User: The target is a hemerythrin-like domain-containing protein from Dactylosporangium: MELLGGIQRMEHAIQTPVGDPSWRPAVSQAVAQLKAAFAAHVRETEGPSGLYAGVLGDAPRLARGLYGLVGDHETVWEALDDLEGHLDEIDPVQDGAPGTFGYRHEVVRQDATRLIREVWQHRQRGADLLYEAYDTDLGGET

The starting antibody Fv, with heavy (HC) and light (LC) chains each numbered sequentially, is: VH: QITLKESGPTLVKPTQTLTLTCTVSGFSLTKHLVHWIRQPPGKALEWLGVIAYDDFKIYNAAFMSRLTITKDNSKNQVVLTMNNMDPVDTATYYCARRLVGSNALLYWGQGTLVTVSS VL: DIQMTQSPSSLSASVGDRVTITCKASQDIYDRLAWYQQKPGKAPKLLIYDADTLETGVPDRFSGSGYGTDFTFTISSLQPEDIATYFCQQNDSVPFTFGQGTKLEIK

The predicted pose of the binder on its target:
Amino acid sequence: MELLGGIQRMEHAIQTPVGDPSWRPAVSQAVAQLKAAFAAHVRETEGPSGLYAGVLGDAPRLARGLYGLVGDHETVWEALDDLEGHLDEIDPVQDGAPGTFGYRHEVVRQDATRLIREVWQHRQRGADLLYEAYDTDLGGET
Amino acid sequence: QITLKESGPTLVKPTQTLTLTCTVSGFSLTKHLVHWIRQPPGKALEWLGVIAYDDFKIYNAAFMSRLTITKDNSKNQVVLTMNNMDPVDTATYYCARRLVGSNALLYWGQGTLVTVSS
Amino acid sequence: DIQMTQSPSSLSASVGDRVTITCKASQDIYDRLAWYQQKPGKAPKLLIYDADTLETGVPDRFSGSGYGTDFTFTISSLQPEDIATYFCQQNDSVPFTFGQGTKLEIK
């Protein structure tokens, strides 16, 4: 599962009408899919023989940037956990309660919007760091 | 509650290898960084390195040639290994975890004093 | 590596006094500066992060300010329990680096 696809599904899911009974299942599925895509990304970057160890070996001067990218991973994991927690607080029986209904759904929508932004910025910082490490020829072949 | 605790030998002879274990509780090593820091008696703290979610590590260049940080997520343990110990390496060694949303170190182990002498 | 220059190295003051400690970074670290309190034989305790944000449970007589390279830590009214060493840490770039500390004593 690719990160960009996960972001796009999350954007689509949070725009399902809040009164629609499919809202919570759609958002919950999008969160699960994004978690899986992000876990794969973390393994490919931080894991044994992962991308970040290769970059650090090839360009030790980029250690600060690599630390920043790993810090992004921790931030995104916490944002995912927060989103799931807030989603779990929504009671399906109370969907018709105006104050509770609108407020809790808006908190989840705000969480998702911030998560999408964090993931997008992380991808951009990663691409910029790879360009700095290997110049333009590396980026042109993908 | 988040806790970290350092364990290992308190006396090491010059040239020997130091191995310290940081045992963590209240958080997952698969989702959080763990830092190692030391403090020579009466001196400033020195950052040694960090190990990330999987196997990725960054070491302070000053210690890189003799420092290894590893972890075992199933045992909730992070292990520091430092080769070729010298009396100048006498220090209290700490493991730590950063604050959510900052690089500040909020959670610290109690520290363990390691003395290097003949 | 970013060098942190802290002053003074030691300080003696009376209960109720205003205490000021400074840290200077060798390059721009924005607001990525923390202040710690350390009592003998204990691990450091985080007081302030991001230059001016007080950690949960820390008394409001402690405060911090600064941005860029020059940072200030203040105790507005010194209490007997504030006897400790205080030090700054930059956390903008690895390796993280620490000030040498200021040993605070009560007269």

Reply: All structures and binding effects here are computed estimates, untested by experiment.

User: The first step is LC V94I in CDR-L3, where valine touches target Ala63 and Tyr67. Should this variant bind worse than the start?

Reply: No, it should bind better, and it becomes the reference for the next substitution. Isoleucine keeps both contacts and reaches target Arg64, so its extra carbon probably improves the packing.

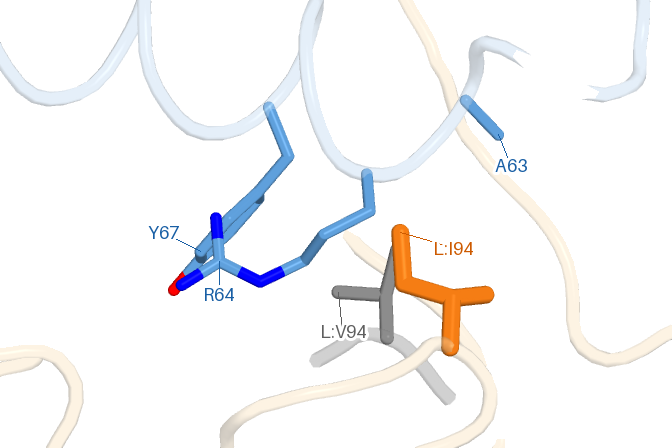
LC V94I is shown with target Ala63, Arg64 and Tyr67, the old side chain gray, the new orange and the target blue. Throughout, dashed lines are the polar contacts of just the one model drawn; the description keeps to bonds found in a majority of the models.

User: HC Val100 in CDR-H3 lies against target Glu74, Thr75 and Glu78. Is predicted binding enhanced by V100Y?

Reply: No, greatly diminished. Tyrosine hydrogen-bonds to target Arg114 but leaves Glu74. The ring may be too bulky to sit well against this helix.

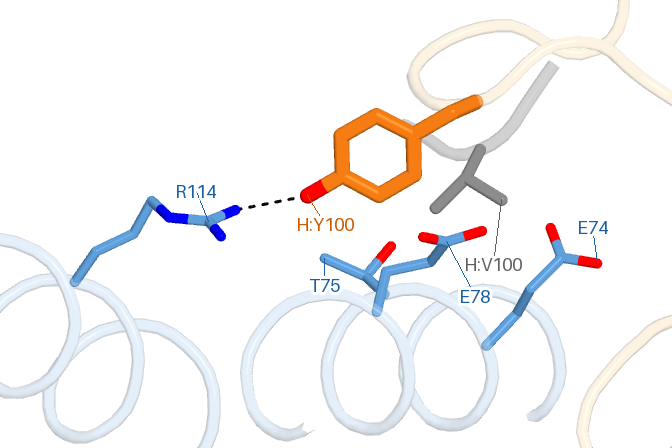
HC V100Y is shown with target Glu74, Thr75, Glu78 and Arg114.

User: Nearby, HC Arg98 forms a salt bridge with target Glu74 and hydrogen-bonds to the backbone of target Gly71. Does R98Y reduce predicted affinity?

Reply: Yes, sharply. The variant has no reliable pose, but tyrosine cannot replace arginine's positive charge, which plausibly explains the loss.

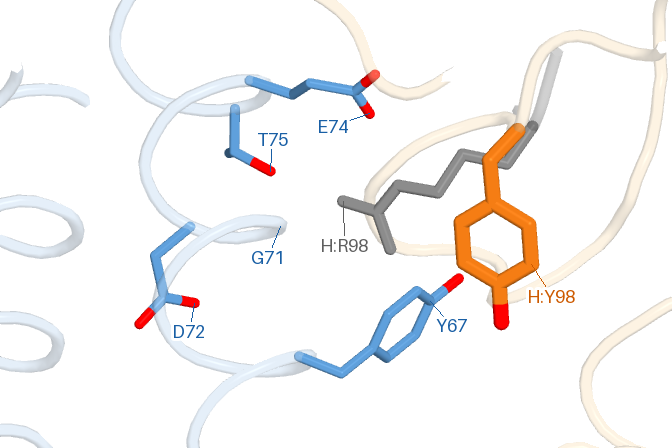
HC R98Y is overlaid on the reference pose near target Gly71 and Glu74.

User: HC Tyr53 in CDR-H2 touches target Val42 and Glu46, its backbone hydrogen-bonding to the latter. Should Y53K bind worse than the reference?

Reply: No, it should bind about the same, so tyrosine stays. Lysine touches both residues, though without the hydrogen bond, suggesting that the ring is dispensable.

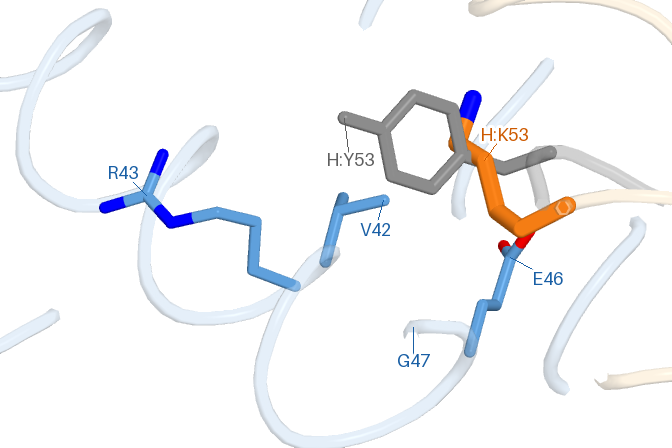
HC Y53K is shown with target Val42 and Glu46.

User: Next door, HC Ala52 rests on target Val70. Is modeled binding enhanced by A52H?

Reply: No, it falls steeply. Histidine's placement is uncertain, but a ring probably needs more room than alanine's methyl group occupies.

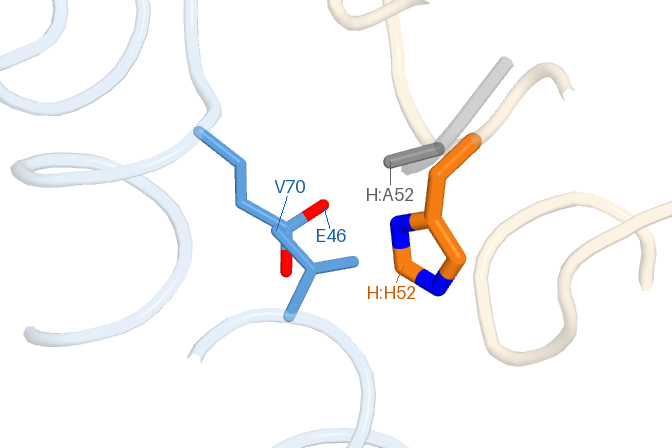
HC A52H is shown with target Glu46 and Val70.

User: LC Ile94 contacts target Ala63, Arg64 and Tyr67. Does I94Y reduce expected affinity?

Reply: Yes, by a lot, so isoleucine stays. No dependable pose emerges. The site seems to accommodate a branched aliphatic side chain more readily than a large aromatic one.

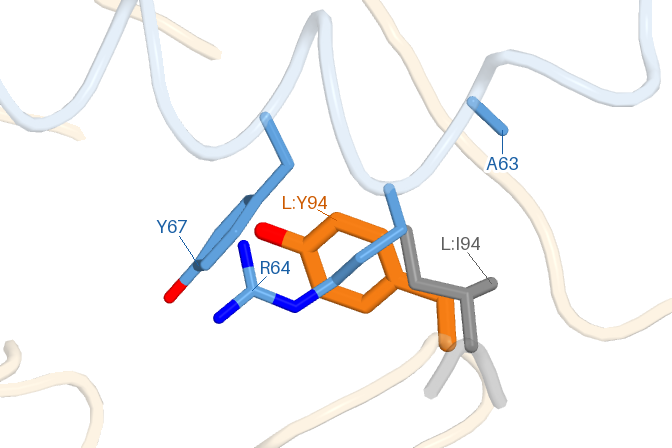
LC I94Y is overlaid on the reference pose near target Ala63, Arg64 and Tyr67.

User: HC Phe56 in CDR-H2 nestles among target Glu46, Tyr52, Ala53, Leu56, Leu66 and Val70. Should F56S bind worse?

Reply: Yes, it should bind far worse than the reference. Its contacts cannot be assigned, but small, polar serine would presumably leave this largely hydrophobic pocket unfilled.

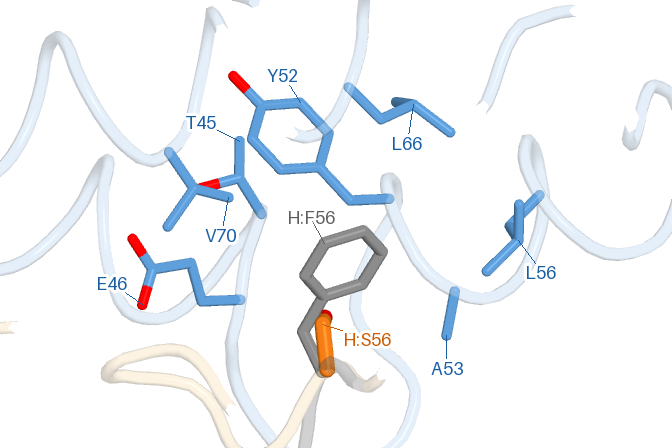
HC F56S is overlaid on the reference pose near target Tyr52, Leu56, Leu66 and Val70.

User: HC Lys31 in CDR-H1 lies on target Trp77 and forms a salt bridge with target Asp81. Is predicted binding enhanced by K31R?

Reply: Yes, enhanced, and this becomes the reference. Arginine keeps both interactions, although it approaches the positive target Lys35. Its flat guanidinium group may suit the tryptophan ring better.

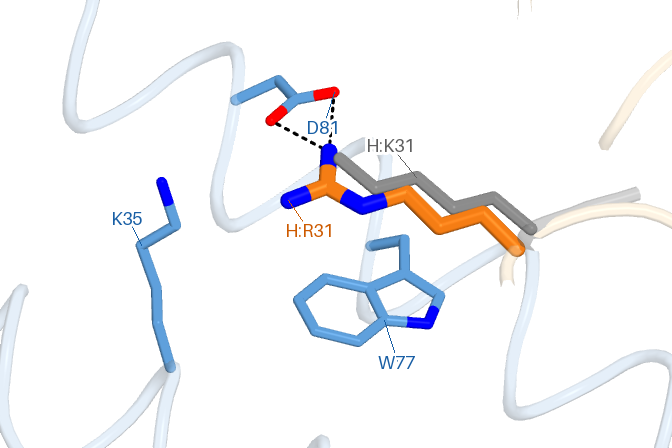
HC K31R is shown with target Lys35, Trp77 and Asp81.

User: In the same loop, HC Leu33 touches target Tyr67, Val70 and Glu74, with a backbone hydrogen bond to that glutamate. Does L33W reduce computed affinity?

Reply: Yes, severely. The resulting geometry is unclear, but tryptophan is probably too large for leucine's place against the helix.

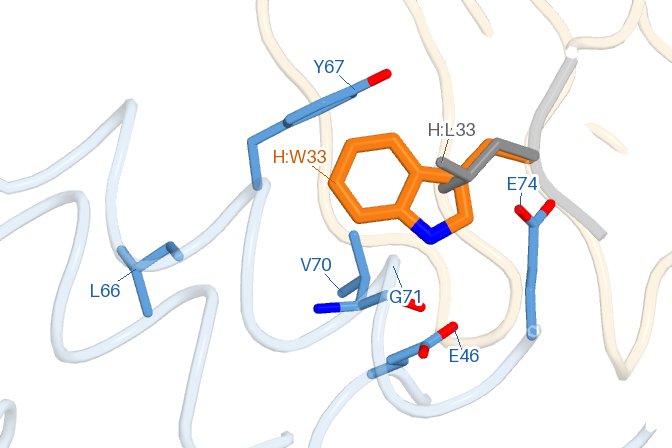
HC L33W is overlaid on the reference pose near target Tyr67, Val70 and Glu74.

User: This step pairs HC V100E and N103H in CDR-H3. The valine touches target Glu74 and Glu78, and the asparagine hydrogen-bonds to target Tyr67. Should the pair bind worse?

Reply: Yes, it is predicted to be worse than the reference. The new glutamate sits near the negative target Glu78, while histidine touches Tyr67 without the hydrogen bond. Repulsion, the missing bond or both could be responsible.

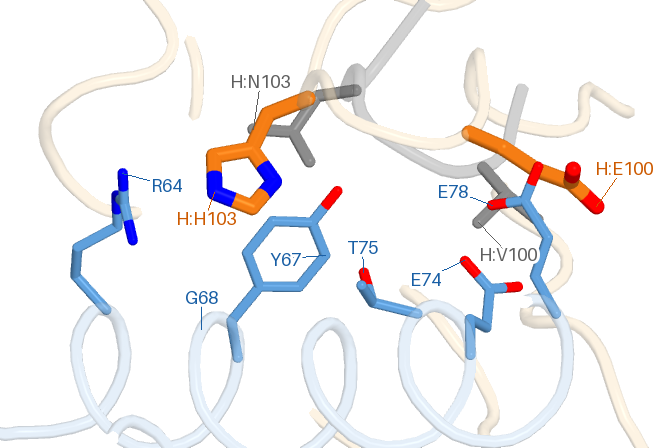
HC V100E and N103H are shown with target Tyr67, Glu74 and Glu78.

User: LC Asp92 in CDR-L3 hydrogen-bonds through its backbone to target Arg64. Is modeled binding enhanced by D92G?

Reply: No, greatly diminished. Glycine only grazes Arg64, the binder shifts, and HC Leu33 loses its hydrogen bond to target Glu74. Aspartate may help position the binder through its charge or by steadying the loop.

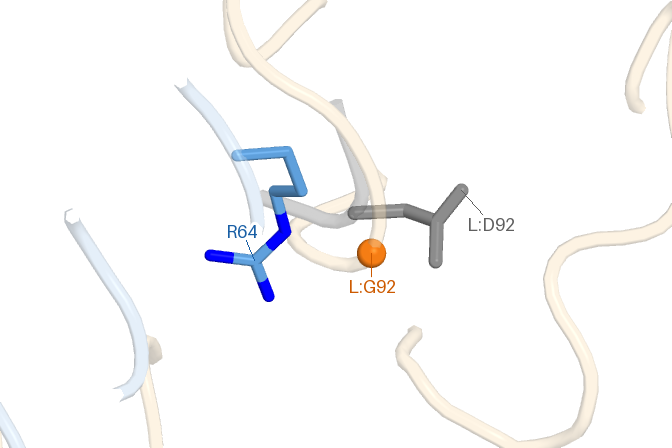
LC D92G is shown with target Arg64.

User: Its neighbor LC Ser93 makes no consistent target contact in the reference. Does S93G reduce predicted affinity?

Reply: No, it raises it, giving a new reference. Glycine hardly meets target Arg64, so contacts do not explain the gain. It might allow a more comfortable loop conformation.

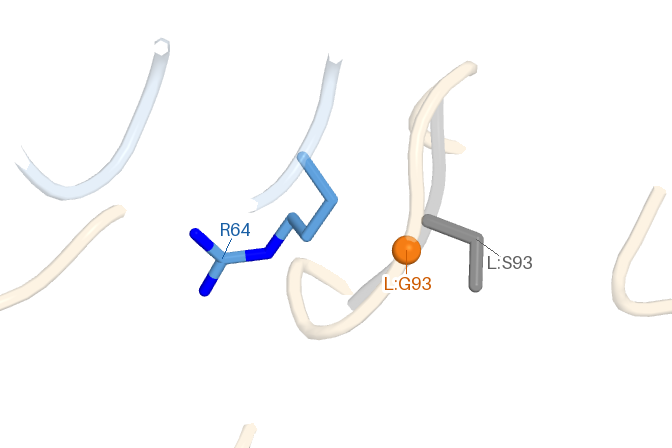
LC S93G is shown with target Arg64.

User: Next come HC L33H and D54N together. The leucine lies against target Tyr67, Val70 and Glu74, and the CDR-H2 aspartate against target loop residues Gly47 and Pro48. Should this variant bind worse?

Reply: Yes, it should be much worse. Histidine hydrogen-bonds to Glu74 but leaves Tyr67. The asparagine's backbone bonds to target Glu46, while HC Phe56 loses its own bond there. Poorer hydrophobic packing may contribute, but the substitutions are not separated.

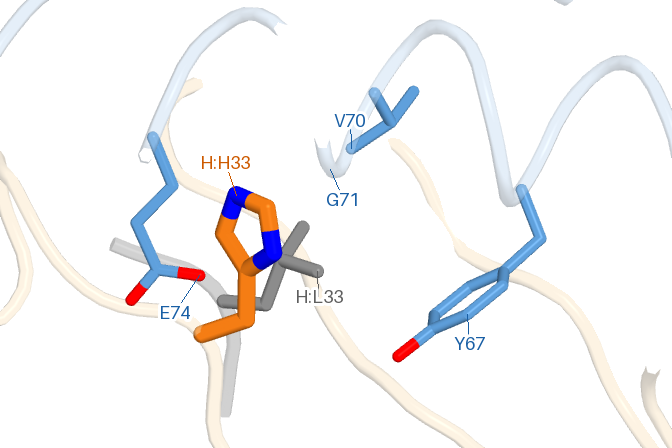
HC L33H is shown with target Tyr67, Val70 and Glu74.

User: Returning to HC Ala52, which rests on target Val70, is expected binding enhanced by A52N?

Reply: No, diminished. Asparagine keeps that contact and hydrogen-bonds to target Glu46, but HC Phe56 loses its backbone bond to Glu46 and its contact with target Leu56. As with histidine, extra bulk probably crowds the site.

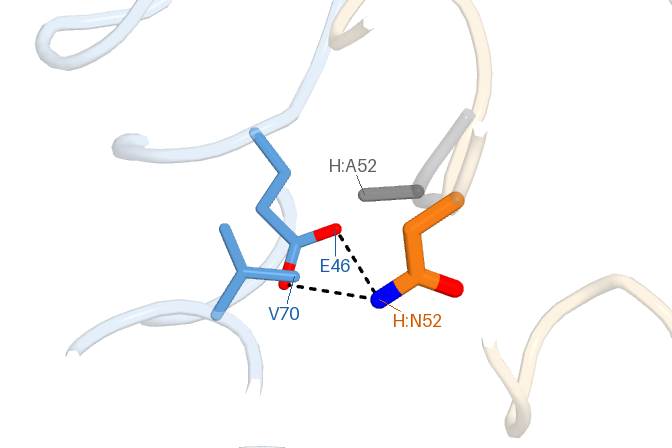
HC A52N is shown with target Glu46 and Val70.

User: HC Leu33 contacts target Tyr67, Val70 and Glu74, and HC Asp55 in CDR-H2 touches target Pro48. Does combining L33F and D55R reduce predicted affinity?

Reply: Yes, greatly. Phenylalanine adds target Gly71, while arginine reaches target Gly47 and hydrogen-bonds to the Pro48 backbone. However, HC Ala52 leaves Val70, and HC Phe56 loses its backbone bond to target Glu46. Either larger residue could be unsettling CDR-H2.

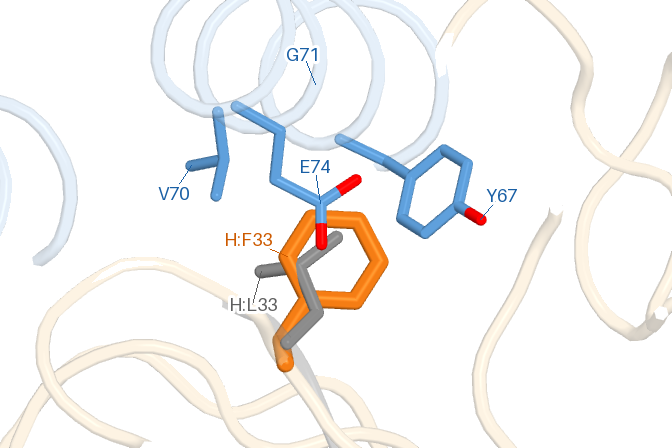
HC L33F is shown with target Tyr67, Val70, Gly71 and Glu74.

User: This step combines HC Y53L and LC I94V. The tyrosine touches target Val42, Arg43 and Glu46, and the isoleucine touches target Arg64 and Tyr67. Should the pair bind worse than the reference?

Reply: No, it should bind better, and both are kept. Leucine retains the backbone bond to Glu46 and meets target His73, while valine touches only Tyr67. HC Asp54 gains a salt bridge with Arg43 and a backbone bond to Glu46. CDR-H2 may be better seated, though neither substitution can take sole credit.

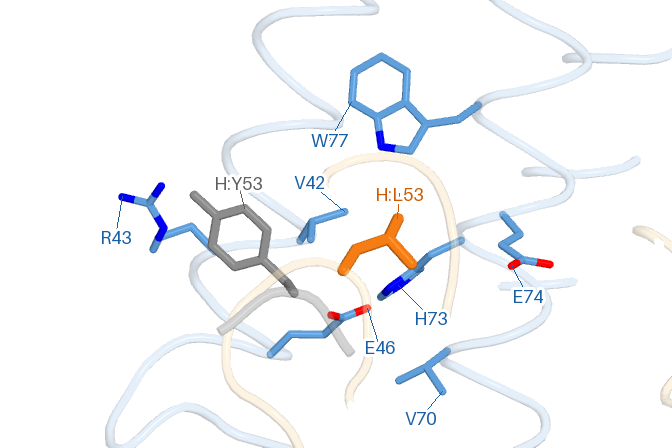
HC Y53L is shown with target Val42, Arg43, Glu46 and His73.

User: Which design comes out best overall?

Reply: The one carrying HC K31R, HC Y53L and LC S93G, with LC position 94 back to valine. It is predicted to bind far better than the start, with a confidently modeled interface: VH: QITLKESGPTLVKPTQTLTLTCTVSGFSLTRHLVHWIRQPPGKALEWLGVIALDDFKIYNAAFMSRLTITKDNSKNQVVLTMNNMDPVDTATYYCARRLVGSNALLYWGQGTLVTVSS VL: DIQMTQSPSSLSASVGDRVTITCKASQDIYDRLAWYQQKPGKAPKLLIYDADTLETGVPDRFSGSGYGTDFTFTISSLQPEDIATYFCQQNDGVPFTFGQGTKLEIK

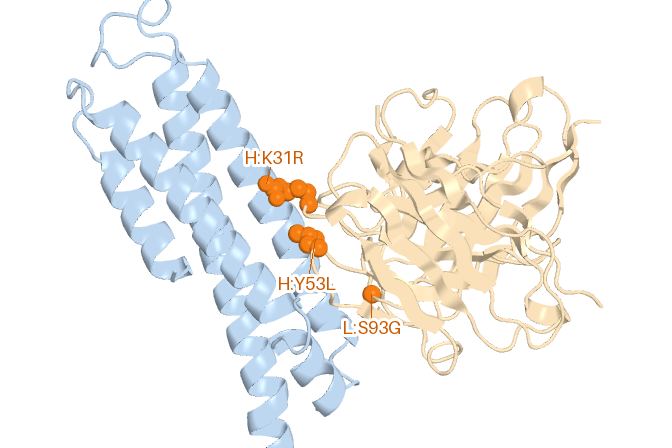
The whole complex is shown with the target pale blue, the binder pale orange and side chains differing from the start as orange spheres.

User: What does this target want from a binder?

Reply: The predictions favor a closely fitted hydrophobic center: aromatic HC Phe56 in the pocket around target Leu56 and Leu66, tiny HC Ala52 on target Val70, and aliphatic HC Leu33 and valine or isoleucine at LC 94 against target Tyr67.

Around it, they favor complementary charges, with HC Arg98 facing target Glu74, HC Arg31 facing target Asp81 and HC Asp54 facing target Arg43, alongside backbone hydrogen bonds from CDR-H2 to target Glu46. HC 53 needs no ring, and CDR-L3 does best with aspartate at LC 92 and glycine at LC 93.

They disfavor enlarging HC 33 or 52, placing tyrosine at HC 100 or LC 94, and giving up HC Phe56, HC Arg98 or LC Asp92. An acidic side chain beside target Glu78 is also suspect, although it appears only in a paired substitution.